Fitting a minibinder to a DUF4142 domain-containing protein

A methionine sits on a loop of the target, a DUF4142 domain-containing protein from Pontibacter, beside a helical surface bearing three arginines, a few nonpolar side chains and several glutamines. A 65-residue minibinder lays its third helix across this site. All structures and outcomes here are computed, and statements about binding describe the quality of a predicted interface, with no experiment behind them.

Target sequence: MKQMRIKRWNILLLLVPFIFFTACDDDEDVDVDVMTPTAFIQEAAAIDTFEIVTANLALQNSTQAEVQEFAQLMLQEHTATRAQLRTMARERNISLQMNMTQERERIRTRLQSQTGTPFDKDYANVQVEAHEDAIQFYERARDRLQDQDLKTLADQILLRLRDHLREAQQLKDFTDQL

Starting binder: QDEIRRLLDFLLTDEGRRRFFSAFEDALADFIGDDDDEEDEEDLEMIADAAWNLAVFYLKKALNR

In silico complex, binder last:
Amino acid sequence: MKQMRIKRWNILLLLVPFIFFTACDDDEDVDVDVMTPTAFIQEAAAIDTFEIVTANLALQNSTQAEVQEFAQLMLQEHTATRAQLRTMARERNISLQMNMTQERERIRTRLQSQTGTPFDKDYANVQVEAHEDAIQFYERARDRLQDQDLKTLADQILLRLRDHLREAQQLKDFTDQL
Amino acid sequence: QDEIRRLLDFLLTDEGRRRFFSAFEDALADFIGDDDDEEDEEDLEMIADAAWNLAVFYLKKALNR
């Protein structure tokens, strides 16, 4: 036996104009000149993950010696840099994530479905664009990191990425002729 | 060259690949640690795949393809 009573209440007119505390929105676009260790390490490791995954596909799906030699170089160099990033992440209690962006996943899926000349051409084009984007990221990191060990690592990796871009451009020139 | 060819032929089998991955995981167990982190397992699998592909690549190169 349960009865529920709903009390009706009078509407209180609140006529007090409440001057809301103004959050200073004059800085709506905060100029972020600083890159955090977390932001650097997670994106740098994600770049390496993408390069390792796509290089593995290239060694499996390509029969072109030039593609395989480039992919072997990507595996060696990006696996080494990813190991350095894992060490620095553990020292800073930063978690590395294996998730790729939707764009990177779409590229991986596209490459995985291809063989022969279509794969070789697409892989070479992807490598040029990915290394151009990576260089821009590492140039920003060099300028915006305050962690000195990460700045030193970013400088070292940036030199390697510039070499990789030259080789990716040579690979693209080769595959354009296929 | 016979021994390099036998090793390559073995690595290209499903069993050869599985045994390579098992040996690689054992060799790196100290570096991965005992974390229940799913990311560490995926990371190890990615690196093991890279190592296997590199081993196959260099064995083929030693045989002049």
């Amino acid at each position: 036996m349960k009865q529920m009573r709903i009390k009706r209440w009078n509407i209180l007119l609140l006529l007090v104009p409440f001057i809301f505390f103004t959050a200073c929105d004059d800085d709506e676009d905060v100029d972020v000149d600083v890159m955090t260790p977390t932001a650097f390490i997670q994106e740098a490791a994600a770049i390496d993950t993408f390069e390792i995954v796509t290089a593995n596909l290239a060694l499996q799906n390509s029969t072109q010696a030039e593609v395989q030699e480039f992919a072997q170089l990507m595996l060696q160099e990006h696996t080494a840099t990813r190991a350095q990033l894992r060490t620095m992440a553990r020292e800073r209690n930063i978690s590395l994530q294996m998730n790729m962006t939707q764009e990177r996943e779409r590229i991986r899926t596209r490459l995985q479905s291809q063989t022969g000349t279509p794969f070789d051409k697409d892989y070479a084009n992807v490598q040029v664009e990915a290394h151009e984007d990576a260089i821009q990221f590492y140039e920003r990191a060099r300028d915006r990191l305050q962690d000195q060990d990460l700045k030193t690592l970013a400088d070292q990796i940036l030199l390697r990425l510039r070499d990789h871009l030259r080789e990716a451009q040579q690979l693209k020139d080769f595959t354009d002729q296929l | 060259q016979d021994e390099i060819r036998r090793l390559l032929d073995f690595l290209l089998t499903d069993e050869g690949r599985r045994r390579f991955f098992s040996a690689f995981e054992d060799a790196l167990a100290d570096f991965i640690g005992d974390d229940d982190d799913e990311e560490d397992e995926e990371d190890l699998e990615m690196i093991a795949d890279a190592a296997w592909n590199l081993a196959v690549f260099y064995l083929k190169k030693a045989l002049n393809r």

At the start, the binder's Asp35, Asp40 and Asp43 form salt bridges with the target's cluster of Arg82, Arg86 and Arg90. Binder Met46 and Ala50 cover the nonpolar middle of the site, while Phe57 and Tyr58 reach the glutamines. Each trial alters the parent, the best design so far, and is compared with it.

Trial 1 makes the swaps Y58F and R65K, which are predicted to leave the binder no better or worse at holding the target. Removing the hydroxyl of binder Tyr58 costs its hydrogen bonds to target Gln72 and Gln76, which suggests that they are dispensable here. The binder's terminal residue 65 has no lasting contact in either form. The parent stays.

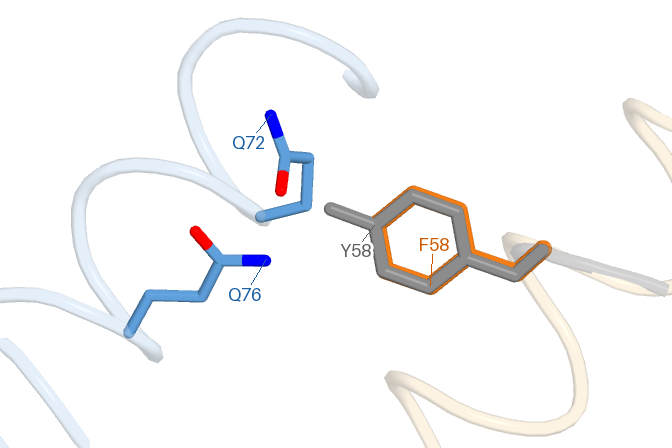
Y58F beside target Gln72 and Gln76, with the old side chain gray, the new one orange and target residues blue. Here and below, any dashes link polar atoms that lie close in one sampled model; only those that persist from model to model count as bonds in the text.

Trial 2 combines E42T, D43N and M46R, and greatly weakens predicted binding. In the parent, Glu42 rests on target Met98, Asp43 pairs with Arg82 and Arg86, and Met46 lies against Thr49, Ile52, Arg82 and Met98. The variant cannot be placed reliably and is dropped. Removing two acids and adding a positive charge near the arginines is a plausible cause, though no single swap can be blamed.

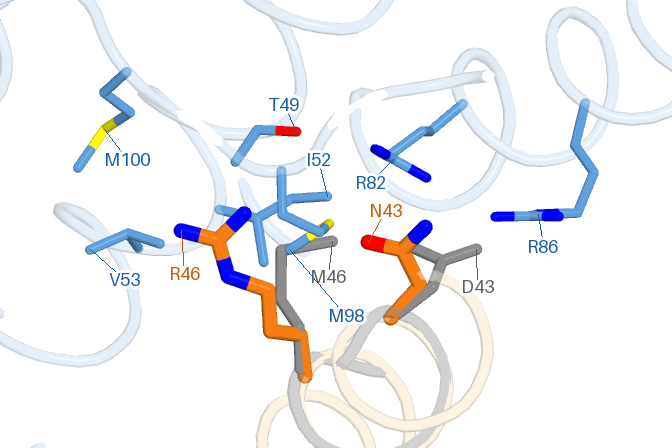
M46R and D43N overlaid on the parent's pose, near target Ile52, Arg82, Arg86 and Met98.

Following A50M, F57S and R65N in trial 3, the binder is expected to bind far more weakly. The swaps enlarge the alanine facing target Leu75 and remove the ring lying on target Gln68, Glu69 and Gln72. Either could matter, but there is no dependable model of the complex to inspect. The parent is retained.

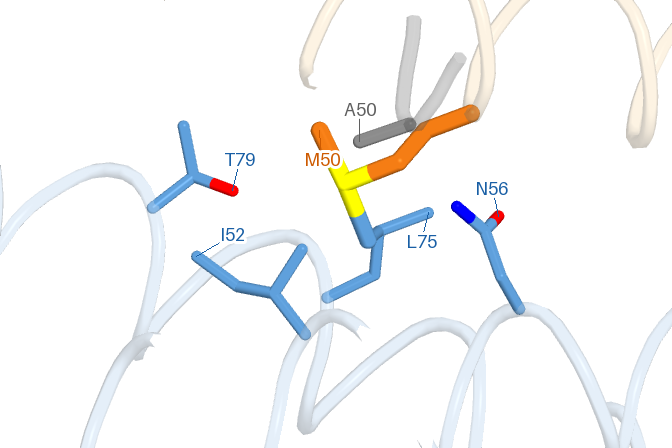
A50M among target Ile52, Asn56, Leu75 and Thr79.

In trial 4, computed affinity following A50L turns out much lower. Again the binding arrangement is uncertain and the variant is discarded, but this time one swap is responsible. Leucine would suit target Leu75 chemically, so the likely difficulty is size: the helices seem to approach too closely to admit it.

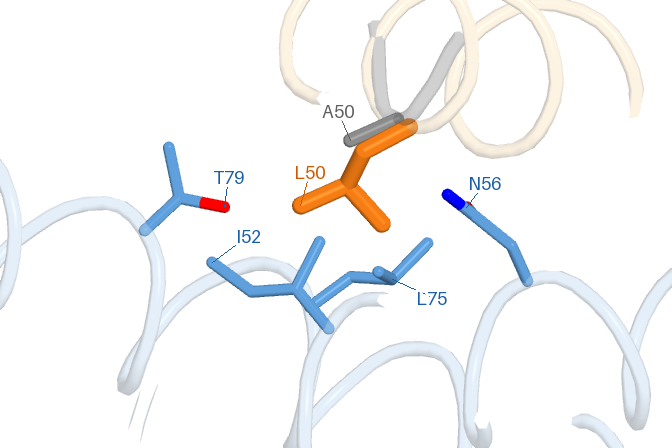
A50L overlaid on the parent's pose, with target Ile52, Asn56, Leu75 and Thr79.

Trial 5 pairs I32W with F57Y and, in terms of predicted binding, improves on the parent. In the binder's second helix, Ile32 makes a backbone hydrogen bond to target Arg90, whereas Trp32 lies against Arg86. A broad aromatic ring is generally a good partner for arginine. Binder Tyr57 keeps the phenylalanine's contacts with target Gln68, Glu69 and Gln72, although neighboring Tyr58 stops packing against Gln72. Both swaps are carried forward, their separate contributions unknown.

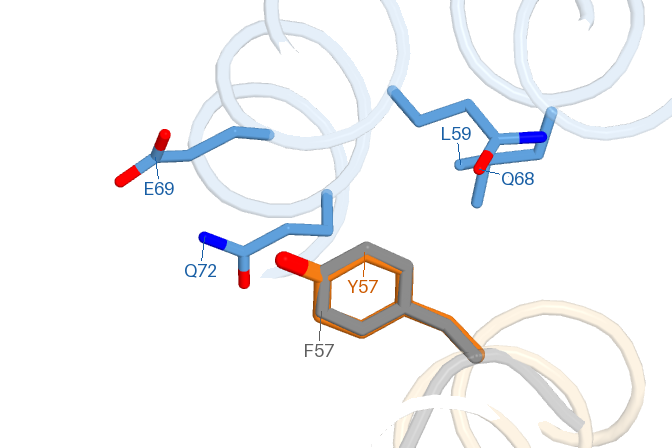
F57Y beside target Leu59, Gln68, Glu69 and Gln72.

Trial 6 introduces M46L, and according to the prediction the binder holds the target about as well as before. Leucine keeps the methionine's contacts with target Thr49, Ile52, Arg82 and Met98 but loses Val53, while binder Tyr57 gains target Leu59. The patch appears to accept either nonpolar side chain. The parent keeps Met46.

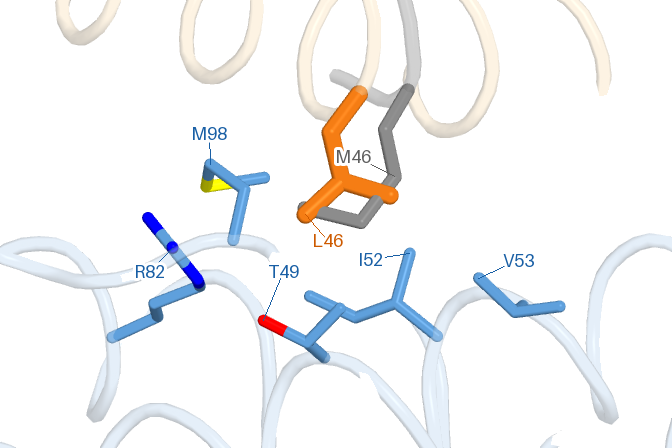
M46L among target Thr49, Ile52, Val53, Arg82 and Met98.

In trial 7, D43E strengthens modelled binding. Both acids form salt bridges with target Arg82 and Arg86 and touch Met98, but glutamate also packs against Arg82. Its extra methylene probably lets it lie along the arginine while preserving the charge pairing. This variant becomes the parent.

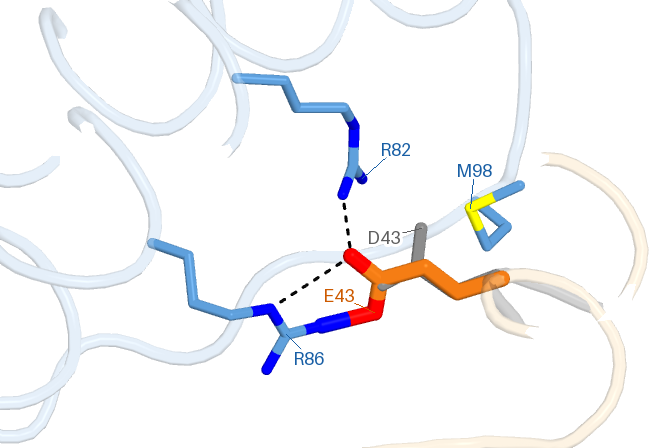
D43E with target Arg82, Arg86 and Met98.

Following E39L and A50Q in trial 8, the binder is predicted to bind much more weakly. The parent's Glu39 has no persistent partner, while its Ala50 sits against target Leu75. The variant yields no trustworthy placement and is set aside. Crowding by glutamine would agree with the A50L result, although E39L may contribute.

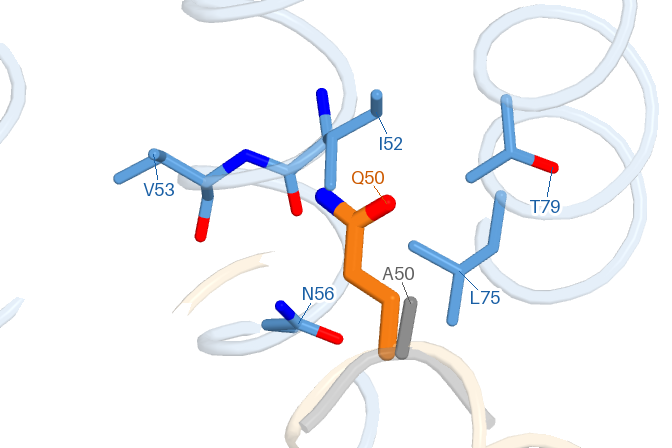
A50Q overlaid on the parent's pose, near target Ile52, Asn56, Leu75 and Thr79.

Trial 9 makes E43R and D49E, and computed affinity turns out far lower. Binder Arg43 still touches target Arg86, but puts positive charge beside Arg82 and Arg86 in place of two salt bridges. Binder Glu49 keeps the aspartate's contact with target Asn56 and adds a hydrogen bond to Gln60, so repulsion at position 43 is the likelier cause. Neither swap is kept.

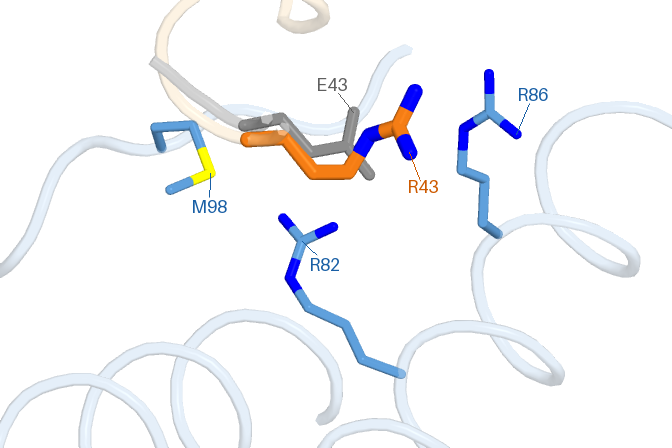
E43R near target Arg82, Arg86 and Met98, with the parent overlaid on the variant's pose.

Trial 10, F31E, is neither a gain nor a loss in predicted binding. Phe31, in the binder's second helix, has no regular contact with the target. Glutamate only grazes target Arg90, apparently too lightly for the opposite charges to help. The parent is unchanged.

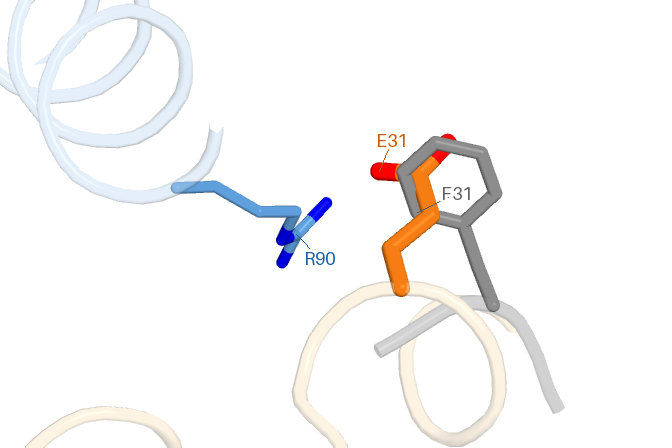
F31E beside target Arg90.

Trial 11 makes A50G, which by the prediction leaves the binder's hold about the same. Alanine packs against target Leu75, whereas glycine merely brushes Leu75 and Asn56. Taken with the larger replacements, this suggests that smallness matters more here than the methyl contact. Ala50 stays.

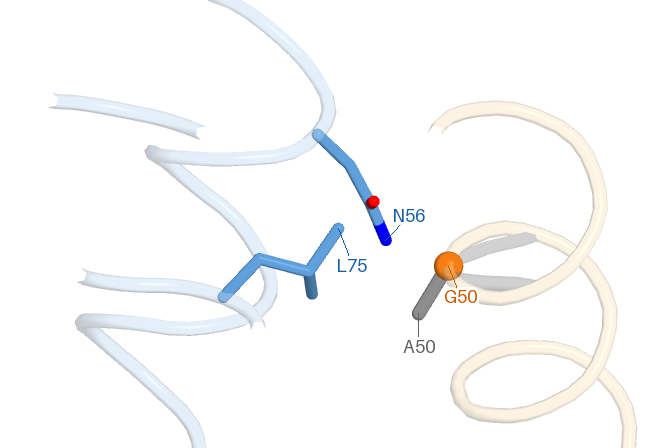
A50G near target Asn56 and Leu75, with the parent overlaid on the variant's pose.

In trial 12, D35Y and L54T leave modelled binding essentially unchanged. The binder's loop position 35 makes no sustained contact before or after. Binder Leu54 touches target Gln72, Leu75 and Gln76, while threonine keeps only Gln72 and hydrogen bonds to it. Binder Tyr58 loses its bonds to both glutamines. The new bond may offset these losses, or this end of the site may simply be tolerant. Neither swap is adopted.

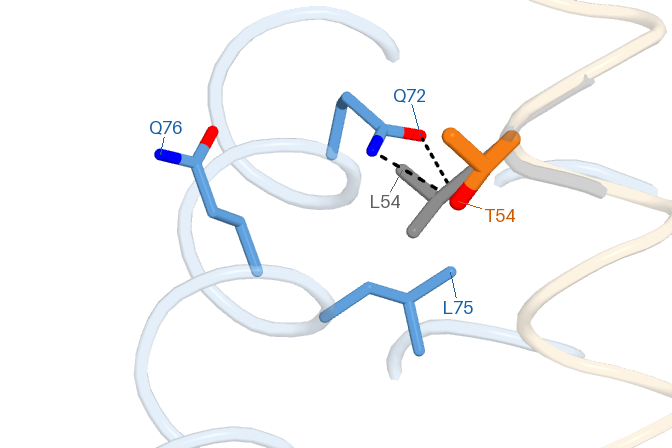
L54T with target Gln72, Leu75 and Gln76.

Following F31E, E42K and I47L in trial 13, the binder is expected to bind more strongly. Binder Leu47 settles against target Thr79, which isoleucine scarcely reaches in the parent. Lys42 rests on target Met98 just as glutamate does, and binder Glu39 gains a hydrogen bond to the Met98 backbone. Glu31, neutral when tried alone, again skims target Arg90. A closer fit along the third helix may explain the gain, but no swap can be singled out. All three pass into the parent.

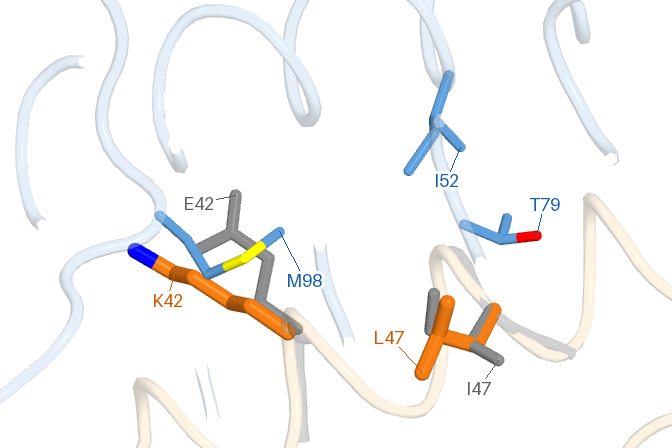
E42K and I47L with target Ile52, Thr79 and Met98.

Trial 14 brings D36L, M46L and D49E, and predicted affinity turns out higher. In the binder's loop, Leu36 lightly touches target Arg86, where aspartate has no stable contact. Leu46 retains target Thr49, Ile52, Val53 and Met98 but gives up Arg82. Glu49 stays against target Asn56, without the hydrogen bonds that this parent's Asp49 makes to Asn56 and Gln60. These contacts do not explain the gain. The three swaps are kept together.

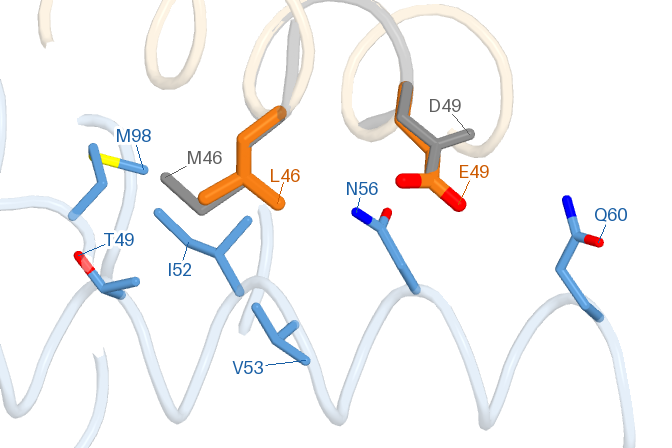
M46L and D49E near target Ile52, Val53, Asn56, Gln60 and Met98, with the parent overlaid on the variant's pose.

Trial 15 combines F24Y, A27F and E43R, a large step backward in predicted binding. The binder adopts a different pose. In its second helix, Tyr24 gains a hydrogen bond to target Gln76, while position 27 still has no consistent partner. Arg43 loses the glutamate's salt bridges and lies against target Ile52, near the like charge of Arg82. As in trial 9, charge reversal is the probable cause, though it is never tested alone. The parent stands.

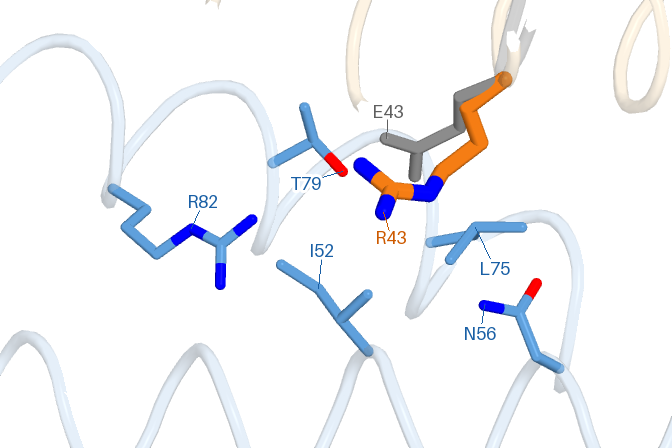
E43R with target Ile52, Thr79 and Arg82, with the parent overlaid on the variant's pose.

The best design is therefore the product of trial 14, predicted to bind far better than the start and modelled with a confident interface. It carries F31E, I32W, D36L, E42K, D43E, M46L, I47L, D49E and F57Y.

Final binder: QDEIRRLLDFLLTDEGRRRFFSAFEDALADEWGDDLDEEDEKELELLAEAAWNLAVYYLKKALNR

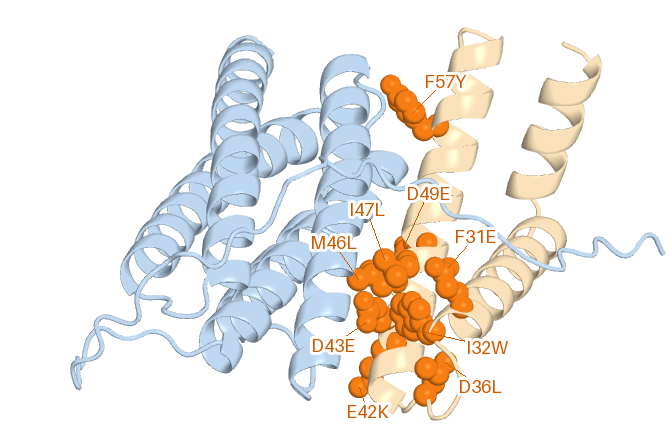
The final complex, with the target pale blue, the binder pale orange and side chains that differ from the start shown as orange spheres.

For this target, the predictions favor a helix that matches three neighboring surfaces. Facing target Arg82 and Arg86, they favor an acid at binder position 43, glutamate over aspartate, accompanied in the best design by Asp40 and Trp32 against Arg86. In the middle, they favor a nonpolar leucine or methionine at binder position 46 against target Thr49, Ile52 and Met98, and a small alanine or glycine at position 50 opposite Leu75. Binder Leu47 on target Thr79 and Lys42 on Met98 belong to a favorable combination. At the glutamine-rich end, binder Asn53, Leu54, Tyr57 and Tyr58 supply packing and hydrogen bonds, with some latitude at 54 and 58. The changes to avoid, on these predictions, are bulk at position 50 and, judging from combined swaps, positive charge at 43 or 46 beside the target's arginines.